Interviewer: What is the target?

Designer: A DinB family protein from Bacteroidota, possibly just one domain of it. The binder is a nanobody of 117 residues.

Interviewer: The target sequence is: MDNRITHWQSRLDRVSRSVEDEFGKLDVSSLNWKPNAEAWSIGQNLDHLITLNRTYFPILEATLAGTQSLPWTARLKPIRKFFGRMILKSVLPDRKRKIKTFVVWEPTESSLPESIVQRFLDHQKELWVRLETVLPLLDSGKVIPSPASGVIVYNLEDFFEIVVTHEERHLNQAREVLALHQQEAVGA

The starting nanobody is: EVQLVESGGGLVQTGGSLRLSCTASGSISDFGYMGWYRQVPGTQYELVAGILSSGRTIYEDSVKGRFTISRDNAKNTLYLQMNSLKPEDTGMYYCAGYDRKSSQPSWGQGTQVTVSS

The two are predicted to dock like this:
């Protein structure tokens, strides 16, 4: 049994169960509540995950089919390029990344329906089915280009960790929103 | 643990056909994904064709229209029909899949395909 695969799967399953258990019975106003105008609601955190994860699906298919265009830098050191955060920091266009990347990855709606929780749960099943397609290649050296940058590539192990960690981060952000919402109700 | 055994490889001339079979030691109905992979010595593995439990297929671009993947869950067998073979199709062909029951990939030992010009 590959412990990495079972760990990733169990972490995604815990995210799914937490979302269902902690957010599944919230009404529309609670799902869309924000602590301030610049923060994301619980629903927006879920919508962001669905939106971002779905950008990987055509990339995975193109990578498997051999039609994915990889930057020349992918040949030099894919792991180094993935963790080339110091180089990315020196060339990161904060203004452009803030404007373009945030627009692409920002929630698609300012008010989300109650069905956003079920949409996320359905997405999680689809996500795992898509991830399964590359599991046999996990140690093959195959790389995935980032949807956010033409020069960033991930090996498959790092790709899985990014997907899982990103979900856990946004689950925790949504939990913080819920806790603030509940504190406001009690303090009233 | 499900074991996979490939057969059907061999020597064939350009333009010829081969049918590869991958027989499983247990049930393949629990595989979410199965596929054929190939390796030319000194290169990395590449997917040739894959099939999900839904029946949806994925093909490497260079084999589209020439190769057909199929699975027969009742016989626990995955097939690859290879038509219009080219010398660049030469390589070791492996059957592999992700077994949801054991939560791990399973790989066969491979079968050699050699296409002469």
């Amino acid at each position: 049994m590959d412990n990495r695969i079972t760990h990733w799967q169990s972490r995604l399953d815990r995210v799914s169960r937490s979302v269902e258990d902690e957010f599944g019975k919230l009404d529309v106003s609670s799902l869309n509540w924000k602590p301030n105008a610049e923060a994301w609601s619980i629903g927006q955190n879920l919508d962001h995950l669905i939106t971002l994860n779905r950008t990987y699906f055509p990339i995975l298919e193109a990578t498997l089919a051999g039609t994915q265009s990889l930057p020349w830098t992918a040949r030099l050191k894919p792991i180094r390029k993935f963790f080339g955060r110091m180089i990315l920091k020196s060339v990161l266009p904060d203004r452009k990344r803030k404007i373009k990347t945030f627009v692409v990855w920002e929630p698609t709606e300012s008010s989300l329906p109650e069905s956003i929780v079920q949409r996320f749960l359905d997405h999680q099943k689809e996500l795992w089915v898509r991830l399964e397609t590359v599991l046999p290649l996990l140690d093959s050296g195959k790389v995935i280009p980032s949807p956010a940058s033409g020069v960033i590539v991930y090996n498959l192990e790092d790709f899985f960790e990014i997907v899982v960690t990103h979900e856990e981060r946004h689950l925790n952000q949504a939990r913080e929103v819920l806790a603030l919402h509940q504190q406001e109700a009690v303090g009233a | 643990e499900v074991q996979l055994v490939e057969s059907g490889g061999g020597l064939v001339q350009t333009g010829g056909s081969l049918r590869l079979s991958c027989t499983a030691s247990g049930s393949i109905s629990d595989f979410g994904y199965m596929g054929w992979y190939r390796q030319v010595p000194g290169t990395q593995y590449e997917l040739v064709a894959g099939i999900l439990s839904s029946g949806r297929t994925i093909y490497e671009d260079s084999v589209k229209g020439r190769f057909t993947i199929s699975r027969d869950n009742a016989k626990n067998t995955l097939y690859l029909q290879m038509n219009s073979l080219k010398p660049e199709d030469t390589g070791m062909y492996y059957c592999a899949g992700y077994d949801r029951k054991s939560s791990q990939p399973s790989w066969g030992q491979g079968t050699q395909v050699t296409v002469s010009s």

Where is the site?

Designer: It spans helices and neighboring loops. Nonpolar target residues such as Ile5, Leu64, Leu135, Pro136 and Leu137 lie among charged ones, including Glu61, Arg130 and Glu132. Numbering is sequential along each chain, not by an antibody scheme. Every structure and effect on binding discussed here is computed, not measured.

Interviewer: Each round mutates the incumbent, the best design so far. What about D99N, in CDR3?

Designer: The binder's Asp99 has no steady contact with the target. The mutant is predicted to bind better and becomes the incumbent. Asn99 makes no steady contact either, and the binder's Gln104 stops packing on target Met1. The mutation removes a negative charge, but the contacts don't explain the gain.

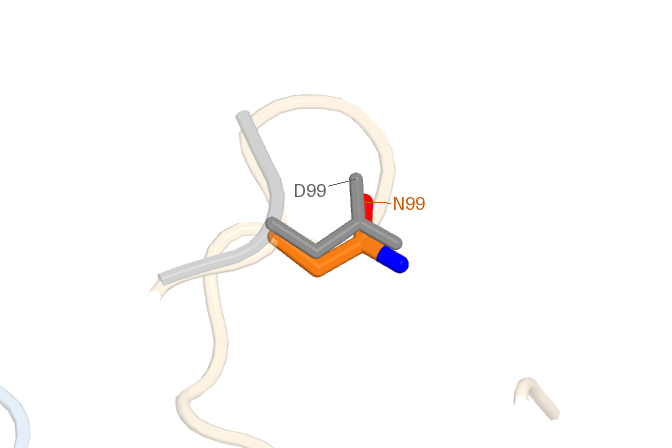
D99N, with no target residue near enough to draw; in close-ups the old side chain is gray, the new one orange and target residues blue. In every panel, a dashed line is a polar contact in that particular model; a bond that most other predictions lack is treated as absent in the text.

Interviewer: And the same exchange in CDR1, D30N?

Designer: Asp30 also lacks a lasting contact. Here predicted binding is reduced, so Asp30 stays. Asn30 gains no partner, while the binder's Leu52 loses its packing against target Thr133, which may reflect an indirect shift in the loops.

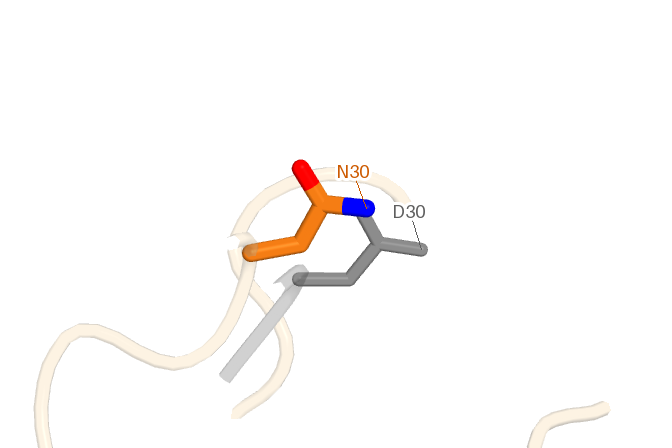
D30N, with no target residue close enough to show.

Interviewer: What does Y33T do?

Designer: Tyr33, in CDR1, rests against the target's Thr133 and Pro136. The mutation is expected to hurt badly and is dropped. No reliable bound arrangement emerges. Threonine is probably too short to cover the surface that the ring does.

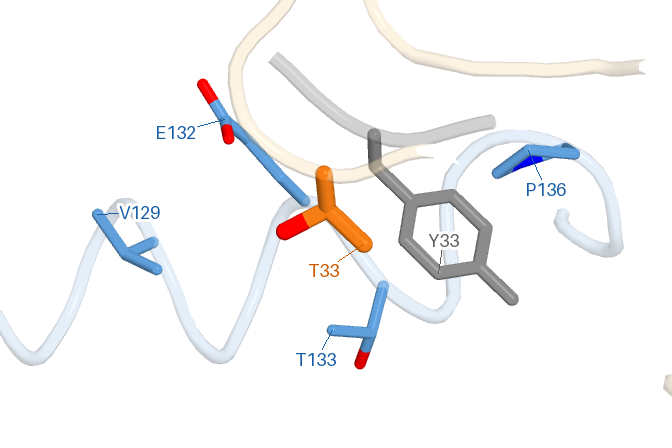
Y33T beside target Val129, Glu132, Thr133 and Pro136.

Interviewer: How about Y98S?

Designer: Tyr98, in CDR3, packs against the target's Ile5, Glu132 and Leu135. With serine the nanobody is predicted to bind far worse, so tyrosine remains. The variant has no dependable placement, plausibly because a small polar side chain leaves that largely nonpolar patch uncovered.

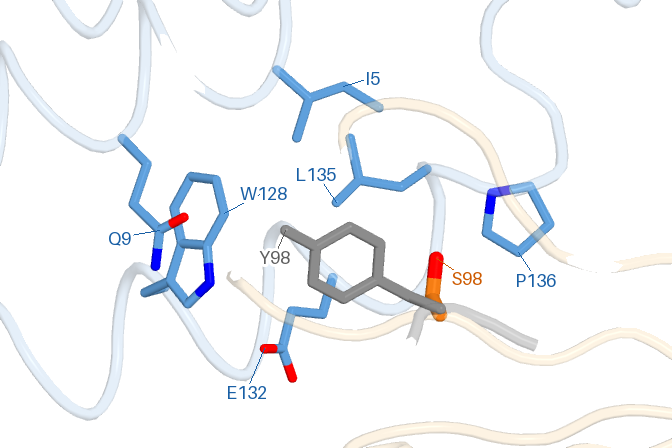
Y98S laid onto the earlier design's pose, with target Ile5, Gln9, Trp128, Glu132, Leu135 and Pro136.

Interviewer: What happens with I58K, in CDR2?

Designer: Ile58 leans on target Leu64. Predicted binding is sharply reduced, and the incumbent stands. The complex is too uncertain to read contacts from, but a flexible, charged lysine is likely a poor replacement for a branched hydrocarbon against leucine.

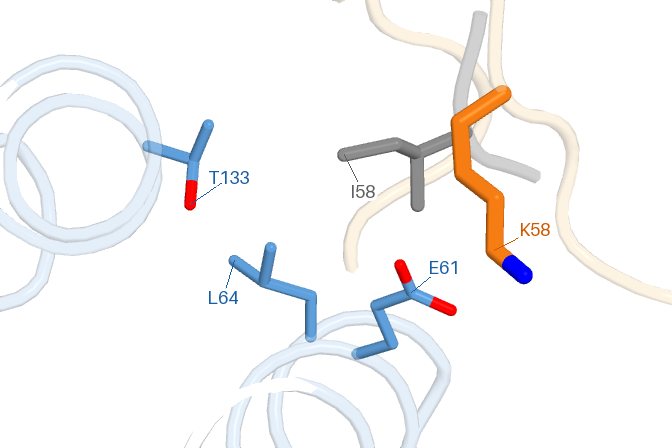
I58K near target Glu61, Leu64 and Thr133.

Interviewer: And S54D, in the same loop?

Designer: Ser54 has no consistent target partner. The mutation is expected to help, and it joins D99N in the incumbent. Asp54 sits near target Glu126, a like charge that would ordinarily be unfavorable. However, the binder's Arg56 switches its salt bridge from target Glu61 to Glu126, and Tyr33 adds packing on target Glu132. The benefit may come from that rearrangement.

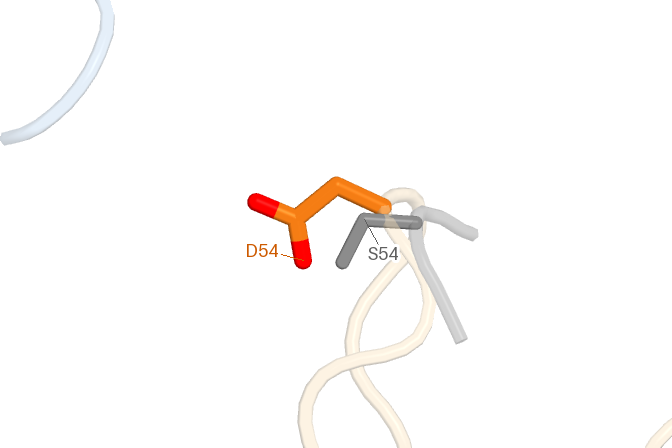
S54D, with no target residue within drawing range.

Interviewer: What about R56F?

Designer: Arg56 has that salt bridge to Glu126, though it also lies near the target's positive Arg130. The mutant is predicted to bind much worse and is set aside. It cannot be placed with confidence. Phenylalanine removes any repulsion from Arg130 but also the salt bridge, which suggests the attraction matters more.

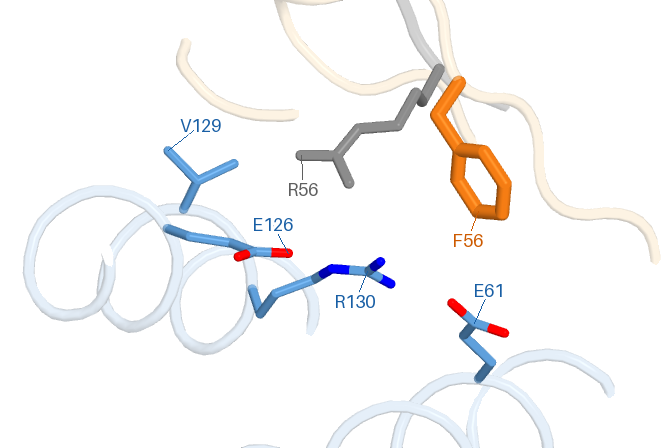
R56F with target Glu61, Glu126, Val129 and Arg130.

Interviewer: How does Y33N fare?

Designer: Tyr33 now lies against target Glu132, Thr133 and Pro136. Predicted binding is greatly reduced, so Tyr33 is kept. No convincing complex forms in the prediction. Asparagine can hydrogen-bond but, like threonine, presumably lacks the breadth to pack here.

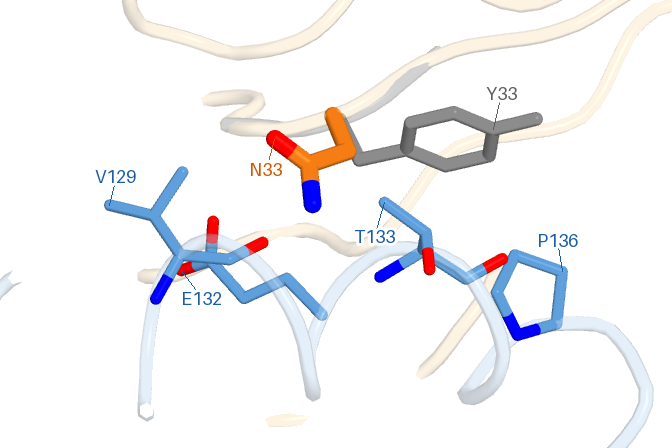
Y33N laid onto the earlier design's pose, with target Val129, Glu132, Thr133 and Pro136.

Interviewer: And its neighbor, with G32K?

Designer: Gly32 only grazes target Glu132. Lysine is expected to hurt severely and is not adopted. The binding mode becomes uncertain. Although lysine could in principle pair with glutamate, there may be no room for it, or CDR1 may need glycine's backbone freedom.

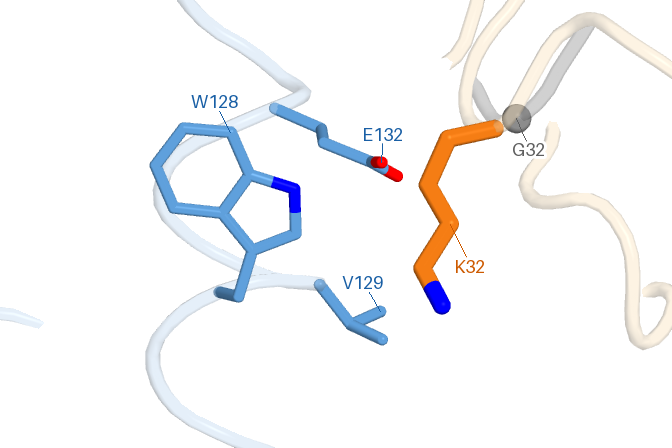
G32K laid onto the earlier design's pose, with target Trp128, Val129 and Glu132.

Interviewer: What does P105L do in CDR3?

Designer: Pro105 nestles against the target's Ile5, Leu135 and Pro136. Predicted binding is essentially unchanged, and the incumbent keeps proline. Leu105 packs on the same residues, so either nonpolar side chain seems to serve. Elsewhere, binder Ile58 gains packing on target Thr133 and Asp54 no longer sits close to Glu126, but binder Gln104 and Trp107 lose hydrogen bonds to the backbone of target Asp2 and Pro136, respectively. These shifts may offset one another.

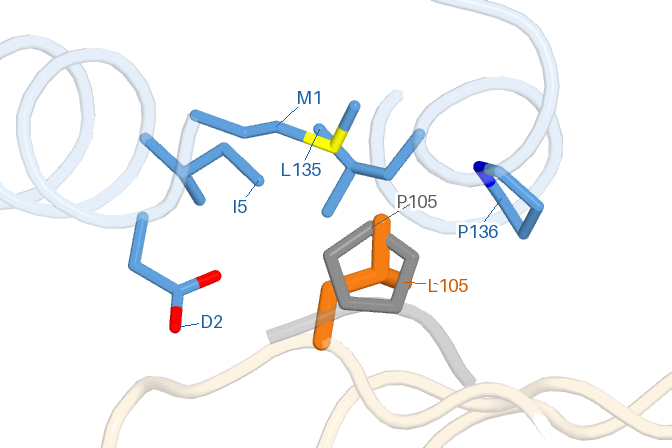
P105L among target Met1, Asp2, Ile5, Leu135 and Pro136.

Interviewer: How about Y59R?

Designer: Tyr59, in CDR2, just brushes target Ala65. The mutant is predicted to bind about as well and is not carried forward. Arg59 is equally peripheral, which may explain the tolerance. Binder Ile58 loses its packing on Leu64, and binder Asp61 its backbone hydrogen bond with Ala65, at no evident net cost.

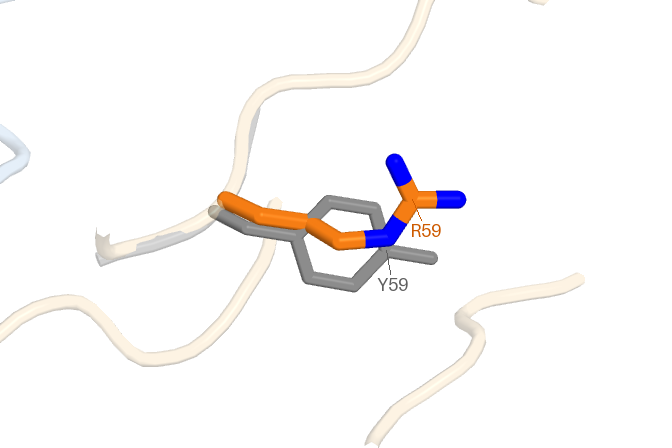
Y59R, with no target residue near enough to appear.

Interviewer: What happens with Y33D?

Designer: Tyr33 still covers target Glu132, Thr133 and Pro136. Aspartate is predicted to bind far worse, leaving the incumbent in place. No trustworthy pose results. A negative charge beside Glu132 could contribute, but neutral threonine and asparagine also fare badly, so losing the ring is the likelier shared cause.

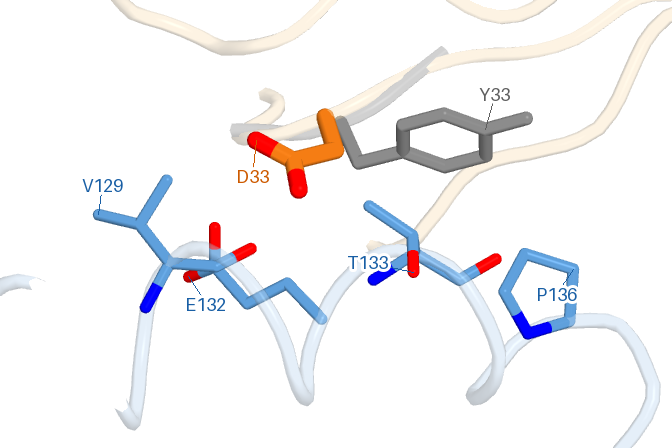
Y33D laid onto the earlier design's pose, with target Val129, Glu132, Thr133 and Pro136.

Interviewer: And S102Q, in CDR3?

Designer: Ser102 makes no persistent target contact. Predicted binding is improved, and the incumbent takes on this mutation. Gln102 only skims target Met1. The binder's Tyr33 gains a hydrogen bond from its backbone to Glu132, while Gln104 loses its bond to the backbone of target Asp2. The gain may therefore be indirect, through how the loops settle.

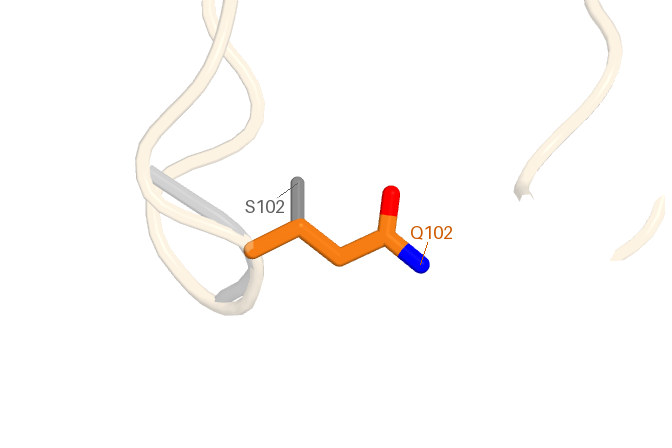
S102Q, with no target residue close enough to draw.

Interviewer: What about Y33H?

Designer: Tyr33 has that backbone hydrogen bond, plus its packing on Glu132, Thr133 and Pro136. Histidine is expected to make little difference, so tyrosine stays. His33 loses the hydrogen bond but keeps the packing. Binder Gln44 gains a hydrogen bond to the backbone of target Ser140, and binder Arg100 packs on Glu132. Set against threonine, asparagine and aspartate, this suggests that a flat aromatic ring is what counts.

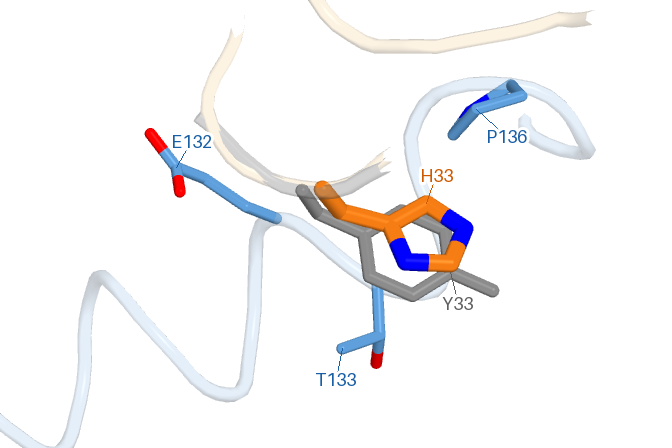
Y33H against target Glu132, Thr133 and Pro136.

Interviewer: How does Y98R fare?

Designer: Tyr98 now packs on target Ile5, Trp128, Glu132 and Leu135. Arginine is expected to hurt greatly and is rejected. The prediction settles on no firm pose. Since both small serine and long arginine do poorly, this patch probably needs a broad, uncharged surface, even with Glu132 nearby.

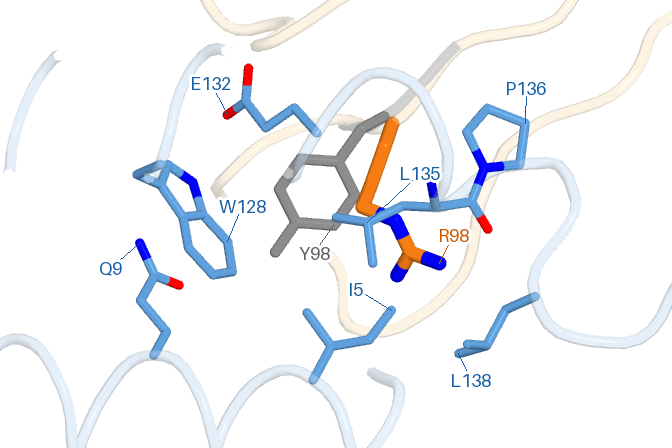
Y98R laid onto the earlier design's pose, with target Ile5, Gln9, Trp128, Glu132, Leu135, Pro136 and Leu138.

Interviewer: Which design is best overall?

Designer: S54D/D99N/S102Q, which is predicted to bind far better than the start, with a confidently modelled interface. Its sequence is: EVQLVESGGGLVQTGGSLRLSCTASGSISDFGYMGWYRQVPGTQYELVAGILSDGRTIYEDSVKGRFTISRDNAKNTLYLQMNSLKPEDTGMYYCAGYNRKQSQPSWGQGTQVTVSS

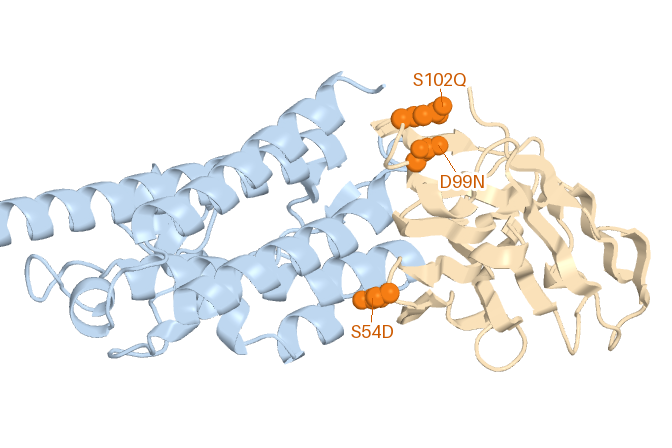
The final complex, with the target pale blue, the binder pale orange and side chains that differ from the start as orange spheres.

Interviewer: So what does this target want from a binder?

Designer: The predictions favor rings on the surface around target Glu132: tyrosine at binder position 98, against Ile5, Trp128 and Leu135, and tyrosine or histidine at 33, against Thr133 and Pro136. They favor arginine at 56 to pair with target Glu126, isoleucine over lysine at 58, and a nonpolar proline or leucine at 105. Binder Arg100 pairs with Glu132 and Trp107 packs on Pro136 and Leu137, though neither is tested by mutation.

The gains in predicted binding come from the margins, with Asp54, Asn99 and Gln102, and are probably indirect. The predictions argue against small polar or charged replacements for the two tyrosines, phenylalanine at 56, lysine in place of Gly32, and asparagine in place of Asp30.